The surface this binder covers belongs to a Roadblock/LAMTOR2 domain-containing protein from Thermocladium. It takes in several helices, a short strand and neighboring loops, with hydrophobic side chains set among charged ones. The binder is a helical miniprotein of 75 residues.

Target sequence, possibly a single domain: MNFDEAINGLNTMLGRIIDENKEYLSGLLLLSRDGSLLAYRTNGPVLGDRSDAEVALPASKLMECINKFIESSRIGSFRSMVMETPELIIVINSTSNGSIMALMPPSVPTGVAYMVIDRYMQQLDQAMADIERSERDITIEEIGRPGEGSESLAPDDFDYIILYLRERLKAVAKG

Starting binder: MFKNIRRLRKVFKEVLEELEGEAYDEVKKEEKDFINYLKIKVMNENLTKEQFKKLMEKEVKKVVKKVEKIIKKYR

Backbone model:
């Protein structure tokens, strides 16, 4: 399974899960172990007019803080957490492959919130593992094959942007 | 679109291998924020190829300036 297929599959799965649970789920965020966003889906605007970056970027930092607190407090490993505000309930579950963060209306009872996530946790965790595996495999393919033309890649309209970044960052690292 | 985001991440990996300590930590943070932002835009907006290209150009220029500032700070 290639990376684009794995991402599309995960996004479809998130859409289906949200559609099946519209009363309880306003959004889902999936984060890898290193804090990278793997997938994100919402059922309409969740946090008003704020950009998705204003939500997803803090999510990675929040997980770092949670893990640091658990570690320094020596109270085991992080498993789950609920945060409640007047506008949103956020339920966070740790998995083998990262974290699942569910956004829910504030009227959702806590037991229901846990039950909704628990129902899909194994399925979501497996999908996150598949993305991590496919990303590793695709990286090998992106290096290209020795010998043929443009290494199975035609010239890309984005090549100049990639080259610009590489040249500028290399210059800065040397200089 | 995700293919090109991964290409950007690989460039950062090359640069990060040459950094250590606090400079590494700060550049890694900028890389993570930059990559996550692009992923979110692609996942949640129906960007055309041209819209994504313009977004990449803009965000690449921004992150280069941030990384330049970080590396000068620790040099």
């Amino acid at each position: 399974m290639n990376f684009d297929e794995a991402i599309n599959g995960l996004n479809t799965m998130l859409g289906r899960i949200i559609d099946e649970n519209k009363e309880y789920l306003s959004g889902l965020l999936l984060l890898s172990r290193d804090g990278s966003l793997l997938a994100y889906r919402t059922n309409g605007p969740v946090l008003g007019d704020r950009s998705d970056a204003e939500v997803a970027l803090p999510a990675s930092k929040l997980m770092e803080c949670i893990n640091k607190f658990i570690e320094s407090s020596r109270i085991g490993s992080f498993r789950s957490m609920v945060m409640e505000t007047p506008e949103l309930i956020i339920v966070i579950n740790s998995t083998s492959n990262g974290s699942i963060m569910a956004l829910m209306p504030p009227s959702v009872p806590t037991g229901v919130a846990y039950m909704v996530i628990d129902r899909y946790m194994q399925q979501l965790d497996q999908a996150m593992a598949d993305i991590e595996r496919s990303e590793r495999d695709i990286t090998i393919e992106e290096i290209g094959r020795p010998g043929e033309g443009s290494e199975s890649l035609a010239p890309d309209d984005f090549d100049y942007i990639i080259l610009y970044l590489r040249e500028r960052l290399k210059a800065v690292a040397k200089g | 679109m995700f293919k090109n985001i991964r290409r950007l991440r690989k460039v950062f990996k090359e640069v990060l291998e040459e950094l250590e300590g606090e400079a590494y930590d700060e550049v890694k943070k900028e890389e993570k924020d930059f990559i996550n932002y692009l992923k979110i835009k692609v996942m949640n907006e129906n960007l055309t190829k041209e819209q994504f290209k313009k977004l990449m150009e803009k965000e690449v220029k921004k992150v280069v300036k941030k990384v330049e500032k970080i590396i000068k700070k620790y040099r």

All structures and outcomes here come from computer prediction, with nothing measured in an assay. Each mutant is compared with the incumbent, the best design so far. Swaps always name binder residues.

## Mutant 1

Q: The starting design has no reliable docking position, so its contacts are unknown. What does Glu68→Val + Arg75→Met, in helix 3 and the tail, do?

A: Predicted binding is essentially unchanged, and the incumbent stays. Replacing these charges with hydrophobic side chains leaves the placement uncertain.

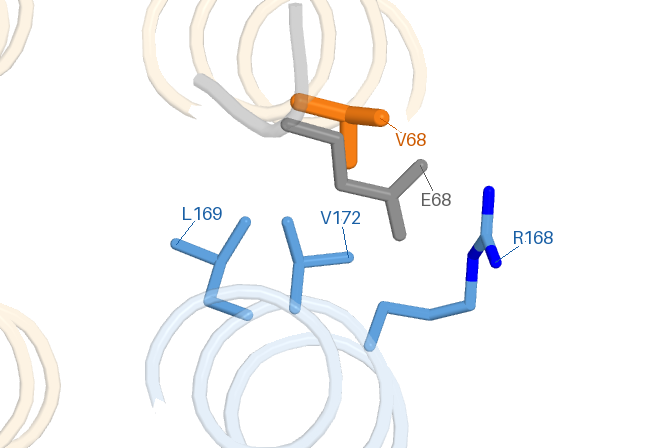
Glu68→Val near target Arg168, Leu169 and Val172, with the old side chain gray, the new one orange and target residues blue. Here and below, any dashes link polar atoms that lie close in one sampled model; the description keeps to bonds found in a majority of the models.

## Mutant 2

Q: Phe52, in helix 3, also has no established partners. How does Phe52→Leu fare?

A: It makes no real difference to predicted binding and is dropped. The smaller hydrophobic residue still gives no dependable pose to interpret.

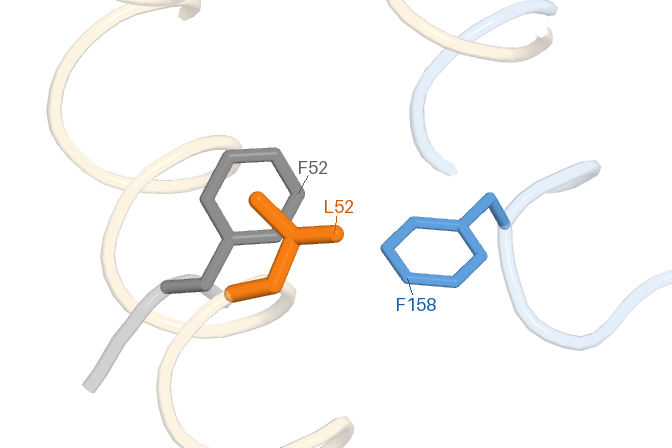
Phe52→Leu beside target Phe158.

## Mutant 3

Q: Asn44→Gln lengthens a helix 2 amide whose contacts are unknown. What follows?

A: Binding is predicted to stay about the same, so the incumbent remains. Gln44 is modelled against the target's Tyr40 and Asp52, without evident benefit.

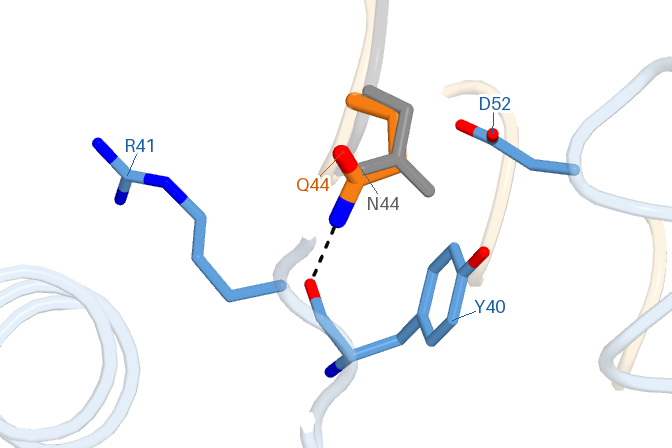
Asn44→Gln with target Tyr40, Arg41 and Asp52.

## Mutant 4

Q: Val15→Phe + Lys29→Ser alters helices 1 and 2, at sites with no known contacts yet. What is the effect?

A: The pair is predicted to strengthen binding and becomes the incumbent. Phe15 rests on the target's Leu169 and Ala173, while Ser29 just grazes its Lys61. The ring may cover a hydrophobic patch, and losing Lys29 may relieve repulsion from the target lysine, but neither swap is tested alone.

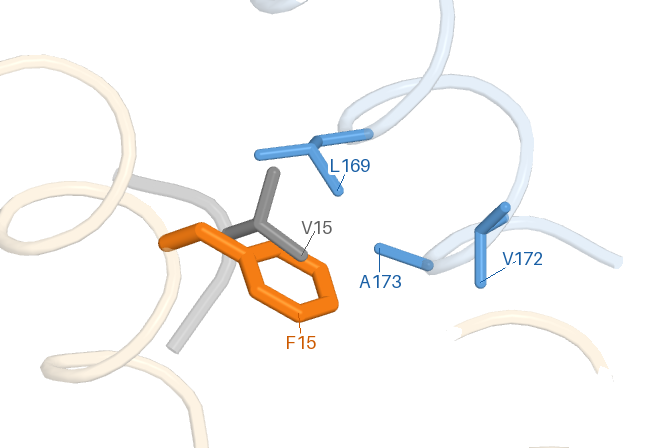
Val15→Phe near target Leu169, Val172 and Ala173.

## Mutant 5

Q: Val11, in helix 1, lies against the target's Leu165 and Arg166. Asn36, in helix 2, touches target Ser36 and Leu37 and hydrogen-bonds to the Leu37 backbone and Ser60. What comes of Val11→Tyr + Asn36→Leu?

A: This mutant is predicted to weaken binding and is discarded. Its placement becomes unreliable. Leucine's side chain cannot make the amide's hydrogen bonds, and tyrosine may crowd the valine site; either could be responsible.

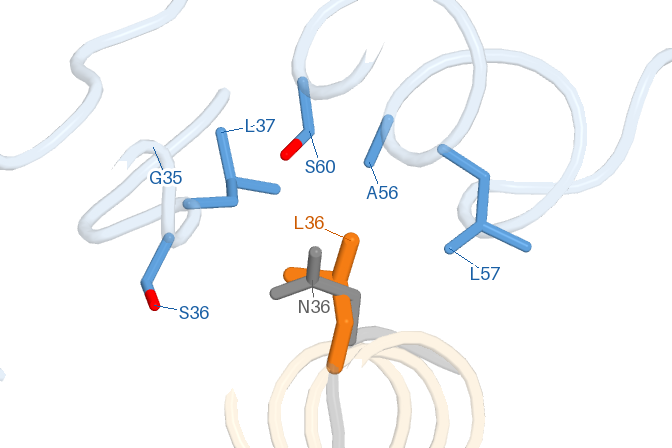
Asn36→Leu among target Ser36, Leu37, Leu57 and Ser60.

## Mutant 6

Q: Phe15 covers the target's Leu169 and Ala173, and Asn36 bonds to its Leu37 and Ser60. What about Phe15→Val + Asn36→Arg?

A: Together they are predicted to weaken binding, leaving the incumbent in place. Again no clear pose emerges. Both mutants lacking Asn36 lose their footing, which suggests that a short amide suits this spot, although each carries another swap.

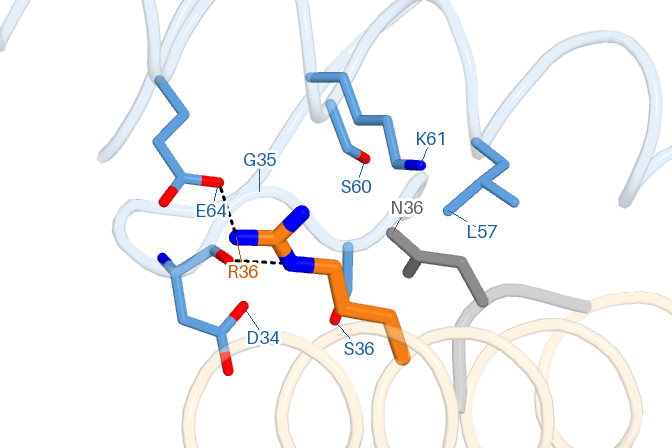
Asn36→Arg near target Asp34, Ser36, Ser60 and Glu64.

## Mutant 7

Q: In helix 1, Asn4 touches the target's Phe158, and Phe15 its Leu169 and Ala173. How does Asn4→Leu + Phe15→Val compare?

A: The swaps are predicted to weaken binding and are not kept. Leu4 adds target Ile162, but Val15 reaches only Leu169. The binder's Leu8 and Phe12 also leave target Leu165, and its Arg9 loses a salt bridge to target Asp34. Helix 1 may be seated less well overall.

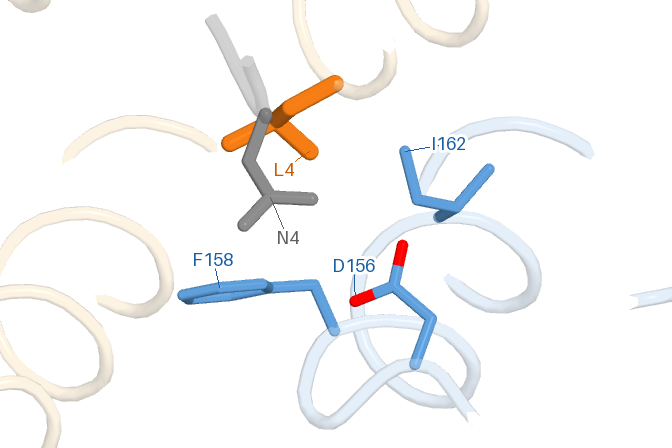
Asn4→Leu with target Asp156, Phe158 and Ile162.

## Mutant 8

Q: Arg6, in helix 1, leans on the target's Phe3 and Ile138. What does the charge reversal Arg6→Glu do?

A: It is predicted to strengthen binding greatly and becomes the incumbent. Glu6 keeps those contacts and also meets target Glu135, a like charge, so its own partners explain the gain poorly. The binder's Met1, Phe2 and Lys3 now form backbone hydrogen bonds to target Asp4, while its Lys32 stops packing against target Asp34. Glutamate may steady the start of this strongly basic helix, helping it dock.

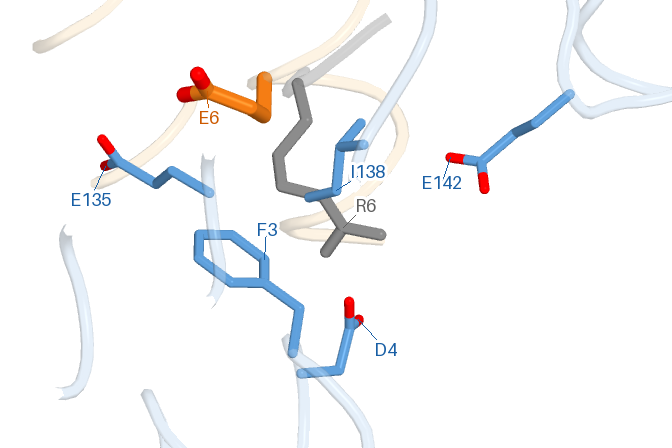
Arg6→Glu among target Phe3, Asp4, Glu135 and Ile138.

## Mutant 9

Q: Along helix 1, Leu8 contacts the target's Ile162 and Leu165, and Phe12 its Leu165 and Leu169. What happens with Leu8→Ser + Phe12→Tyr?

A: The combination is predicted to weaken binding severely and is rejected. The binder no longer has a well-defined position. Both swaps bring hydroxyl groups to a hydrophobic face, and serine also removes bulk, so poorer burial is a likely cause. Their separate shares are unknown.

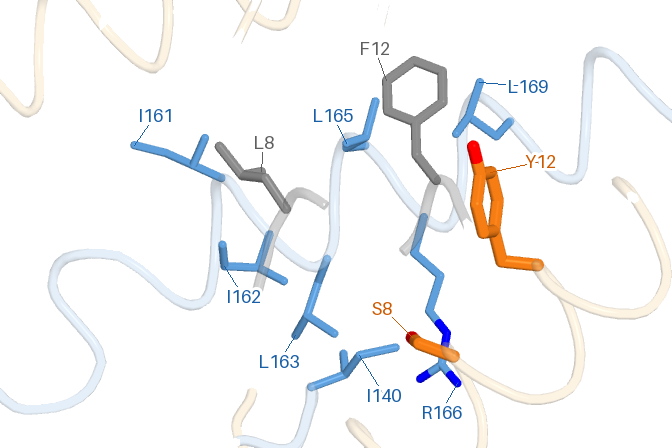
Leu8→Ser + Phe12→Tyr, laid onto the incumbent's pose, near target Ile162, Leu165 and Leu169.

## Mutant 10

Q: At the start of helix 1, Phe2 touches the target's Phe3, Asp4 and Ile7, and Lys3 its Ile138. Both make backbone hydrogen bonds to target Asp4. What does Phe2→Tyr + Lys3→Glu change?

A: Predicted binding holds roughly level, and the incumbent stays. Those contacts persist, though Glu3 sits near the like charge of Asp4, and the binder's Arg7 and Glu14 pick up target Ile140. Backbone bonds need no particular side chain, which may explain the tolerance.

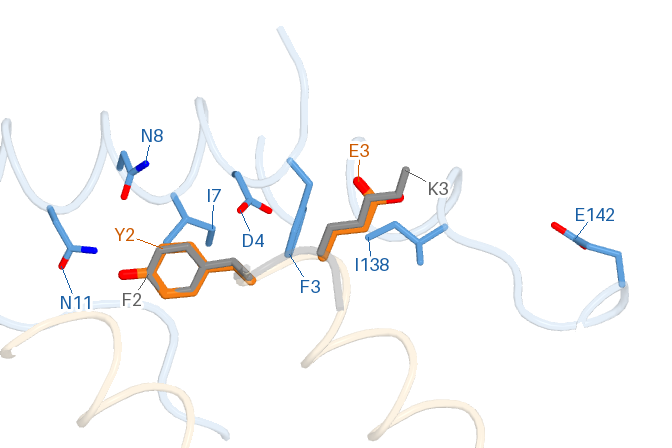
Phe2→Tyr + Lys3→Glu near target Phe3, Asp4, Ile7 and Ile138.

## Mutant 11

Q: Phe15 lies on the target's Leu169 and Ala173, while Lys28, in helix 2, only brushes its Asp34. Where does Phe15→Val + Lys28→Tyr lead?

A: No clear change in binding is predicted, so neither swap is kept. Val15 loses Ala173, while Tyr28 bonds to the Asp34 backbone and touches target Glu64. The binder's Lys32 shifts its salt bridge from Glu64 to Asp34. Gains may offset losses, or Phe15 may matter little in this incumbent.

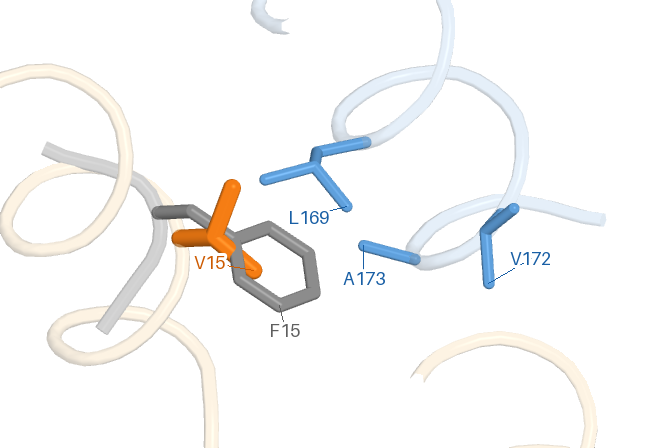
Phe15→Val beside target Leu169, Val172 and Ala173.

## Mutant 12

Q: Phe2 meets the target's Phe3, Asp4 and Ile7. Lys49, in helix 3, touches target Phe158 and forms a salt bridge with Asp157. What results from Phe2→Tyr + Lys49→Met?

A: The mutant is predicted to bind about as well as the incumbent, which remains. Tyr2 keeps the same partners, and Met49 retains Phe158. The binder's Lys53 takes over the bridge to Asp157, plausibly making up for the missing charge.

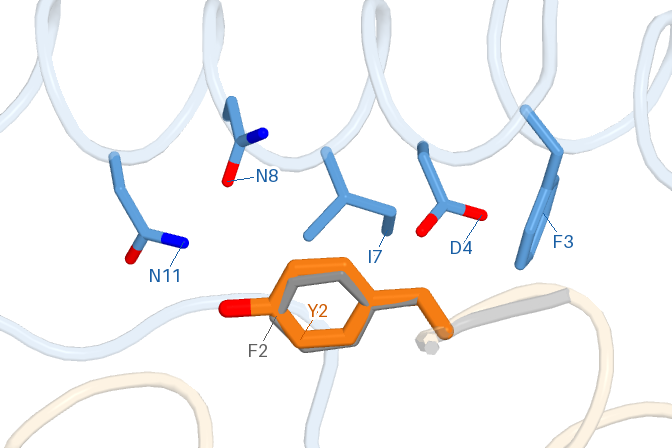
Phe2→Tyr with target Phe3, Asp4 and Ile7.

## Mutant 13

Q: Lys10, in helix 1, hydrogen-bonds to the backbone of target Glu135 and Ile138 and lies along Ile138 and Ile140. Lys32, in helix 2, bonds to the target's Asp34 backbone, touches Gly35 and pairs with Glu64. How does Lys10→Ser + Lys32→Arg fare?

A: These swaps are predicted to weaken binding and are set aside. Ser10 makes no lasting contact, whereas Arg32 preserves the hydrogen bond and salt bridge and touches target Ser60. Losing lysine's reach at position 10 is the likelier cause, though it is not isolated.

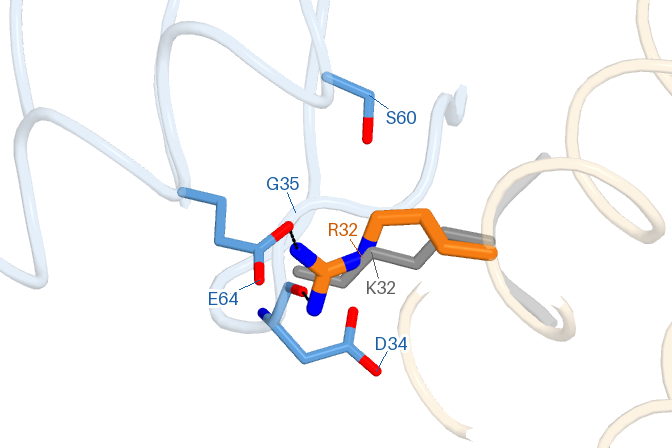
Lys32→Arg among target Asp34, Gly35, Ser60 and Glu64.

## Mutant 14

Q: In helix 2, Lys32 engages the target's Asp34, Gly35 and Glu64, and Ile40 nestles among its Leu37, Tyr40, Ala53, Ala56 and Leu57. What does Lys32→Leu + Ile40→Val do?

A: The pair is predicted to strengthen binding and takes over as incumbent. Leu32 lies on target Gly35 and Ser60, Val40 keeps just Tyr40 and Ala53, and the binder's Arg7 gains target Ile140. The shorter side chains may let helix 2 settle better, but the contacts offer no clear explanation.

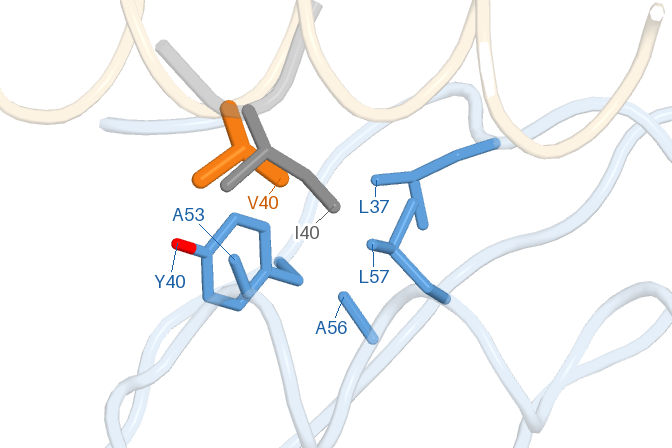
Ile40→Val among target Leu37, Tyr40, Ala53, Ala56 and Leu57.

## Mutant 15

Q: Arg9, in helix 1, forms salt bridges with the target's Asp34 and Glu135. Lys39, in helix 2, hydrogen-bonds to the target's Leu37 backbone. What is the effect of Arg9→Lys + Lys39→Thr?

A: This mutant is predicted to strengthen binding, making it the new incumbent. Lys9 keeps Asp34 and trades Glu135 for a hydrogen bond to target Ser36, while Thr39 rests against Leu37. The binder's Lys3 gains a salt bridge to target Glu142, and its Arg7 exchanges packing on target Ile140 for bonds to the backbone of Thr139 and Ile140. A better fit along that loop may account for the gain.

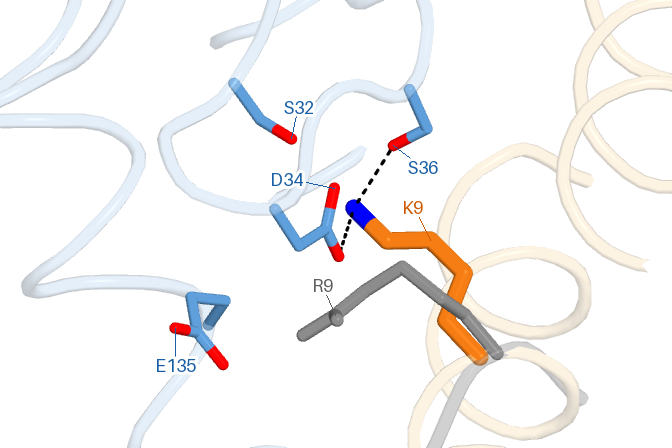
Arg9→Lys near target Ser32, Asp34, Ser36 and Glu135.

## Mutant 16

Q: In helix 1, Leu8 now touches the target's Ile162, and Phe15 its Leu169 and Ala173. How does Leu8→Phe + Phe15→Met compare?

A: Predicted binding barely moves, and the incumbent is retained. Phe8 spreads onto target Ile161 and Leu165, while Met15 holds only Leu169. The binder's Lys3 and Arg7 lose contacts with target Glu142, and its Val60 leaves Ile161. Both sites stay hydrophobic, perhaps explaining why the rearrangement is tolerated.

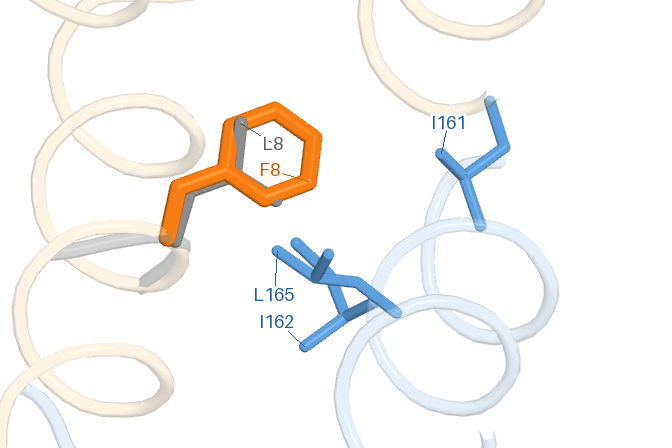
Leu8→Phe against target Ile161, Ile162 and Leu165.

## Mutant 17

Q: Val60, in helix 3, sits against the target's Ile161, Tyr164 and Leu165. What comes of Val60→Trp?

A: The swap is predicted to weaken binding sharply and is not kept. Trp60 reaches target Arg168 but loses Ile161. The binder's Lys53 gains Ile161, yet its Phe12 leaves target Leu165 and its Glu57 stops packing on target Tyr160. The bulky ring probably wedges neighboring contacts apart.

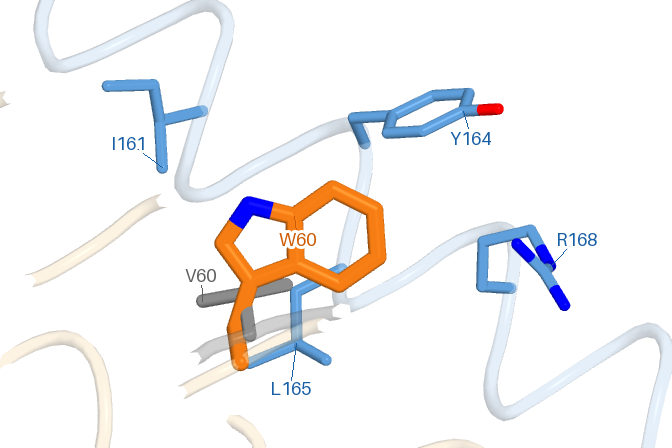
Val60→Trp among target Ile161, Tyr164, Leu165 and Arg168.

## The resulting design

The best design overall is mutant 15, which carries Arg6→Glu + Arg9→Lys + Val15→Phe + Lys29→Ser + Lys32→Leu + Lys39→Thr + Ile40→Val. It has a confidently modelled interface and is predicted to bind far more strongly than the start.

Final binder: MFKNIERLKKVFKEFLEELEGEAYDEVKSEELDFINYLTVKVMNENLTKEQFKKLMEKEVKKVVKKVEKIIKKYR

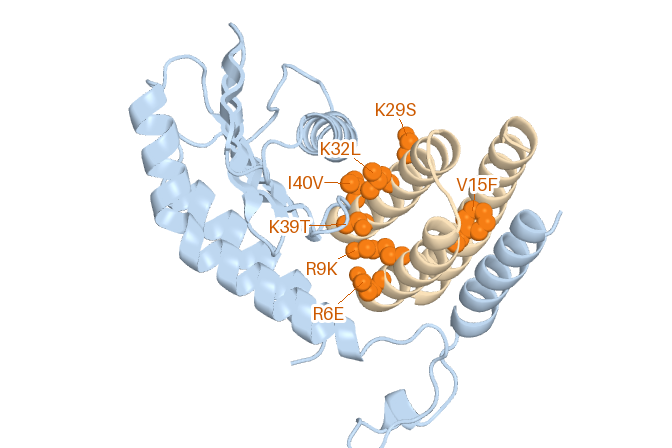
The whole final complex, with the target pale blue, the binder pale orange and side chains that differ from the start as orange spheres.

## What this target wants

The predictions favor a hydrophobic face against the target's last helix, from Phe158 to Ala173. Binder Leu8, Val11, Phe12 and Phe15 supply it from helix 1, and Phe52, Met56 and Val60 from helix 3. Position 60 appears to need a compact side chain, while positions 8 and 15 can accept other hydrophobic residues in some combinations.

At the target's loop from Glu135 to Glu142, the predictions favor long basic side chains at binder positions 7 and 10 that reach the backbone. Glutamate is strongly preferred to arginine at binder position 6, where it accompanies backbone bonding to target Asp4. Binder Lys9 suits target Asp34 and Ser36.

On helix 2, the favored pattern is Asn36 bonding to target Leu37 and Ser60, flanked by the modestly sized Ser29, Leu32, Thr39 and Val40. Each of those flanking residues arrives with a partner swap, so its individual value is uncertain.

The predictions argue most clearly against tryptophan at binder position 60 and against placing hydroxyl groups at 8 and 12 together. With less certainty, they also disfavor replacing binder Asn36 or shortening binder Lys10.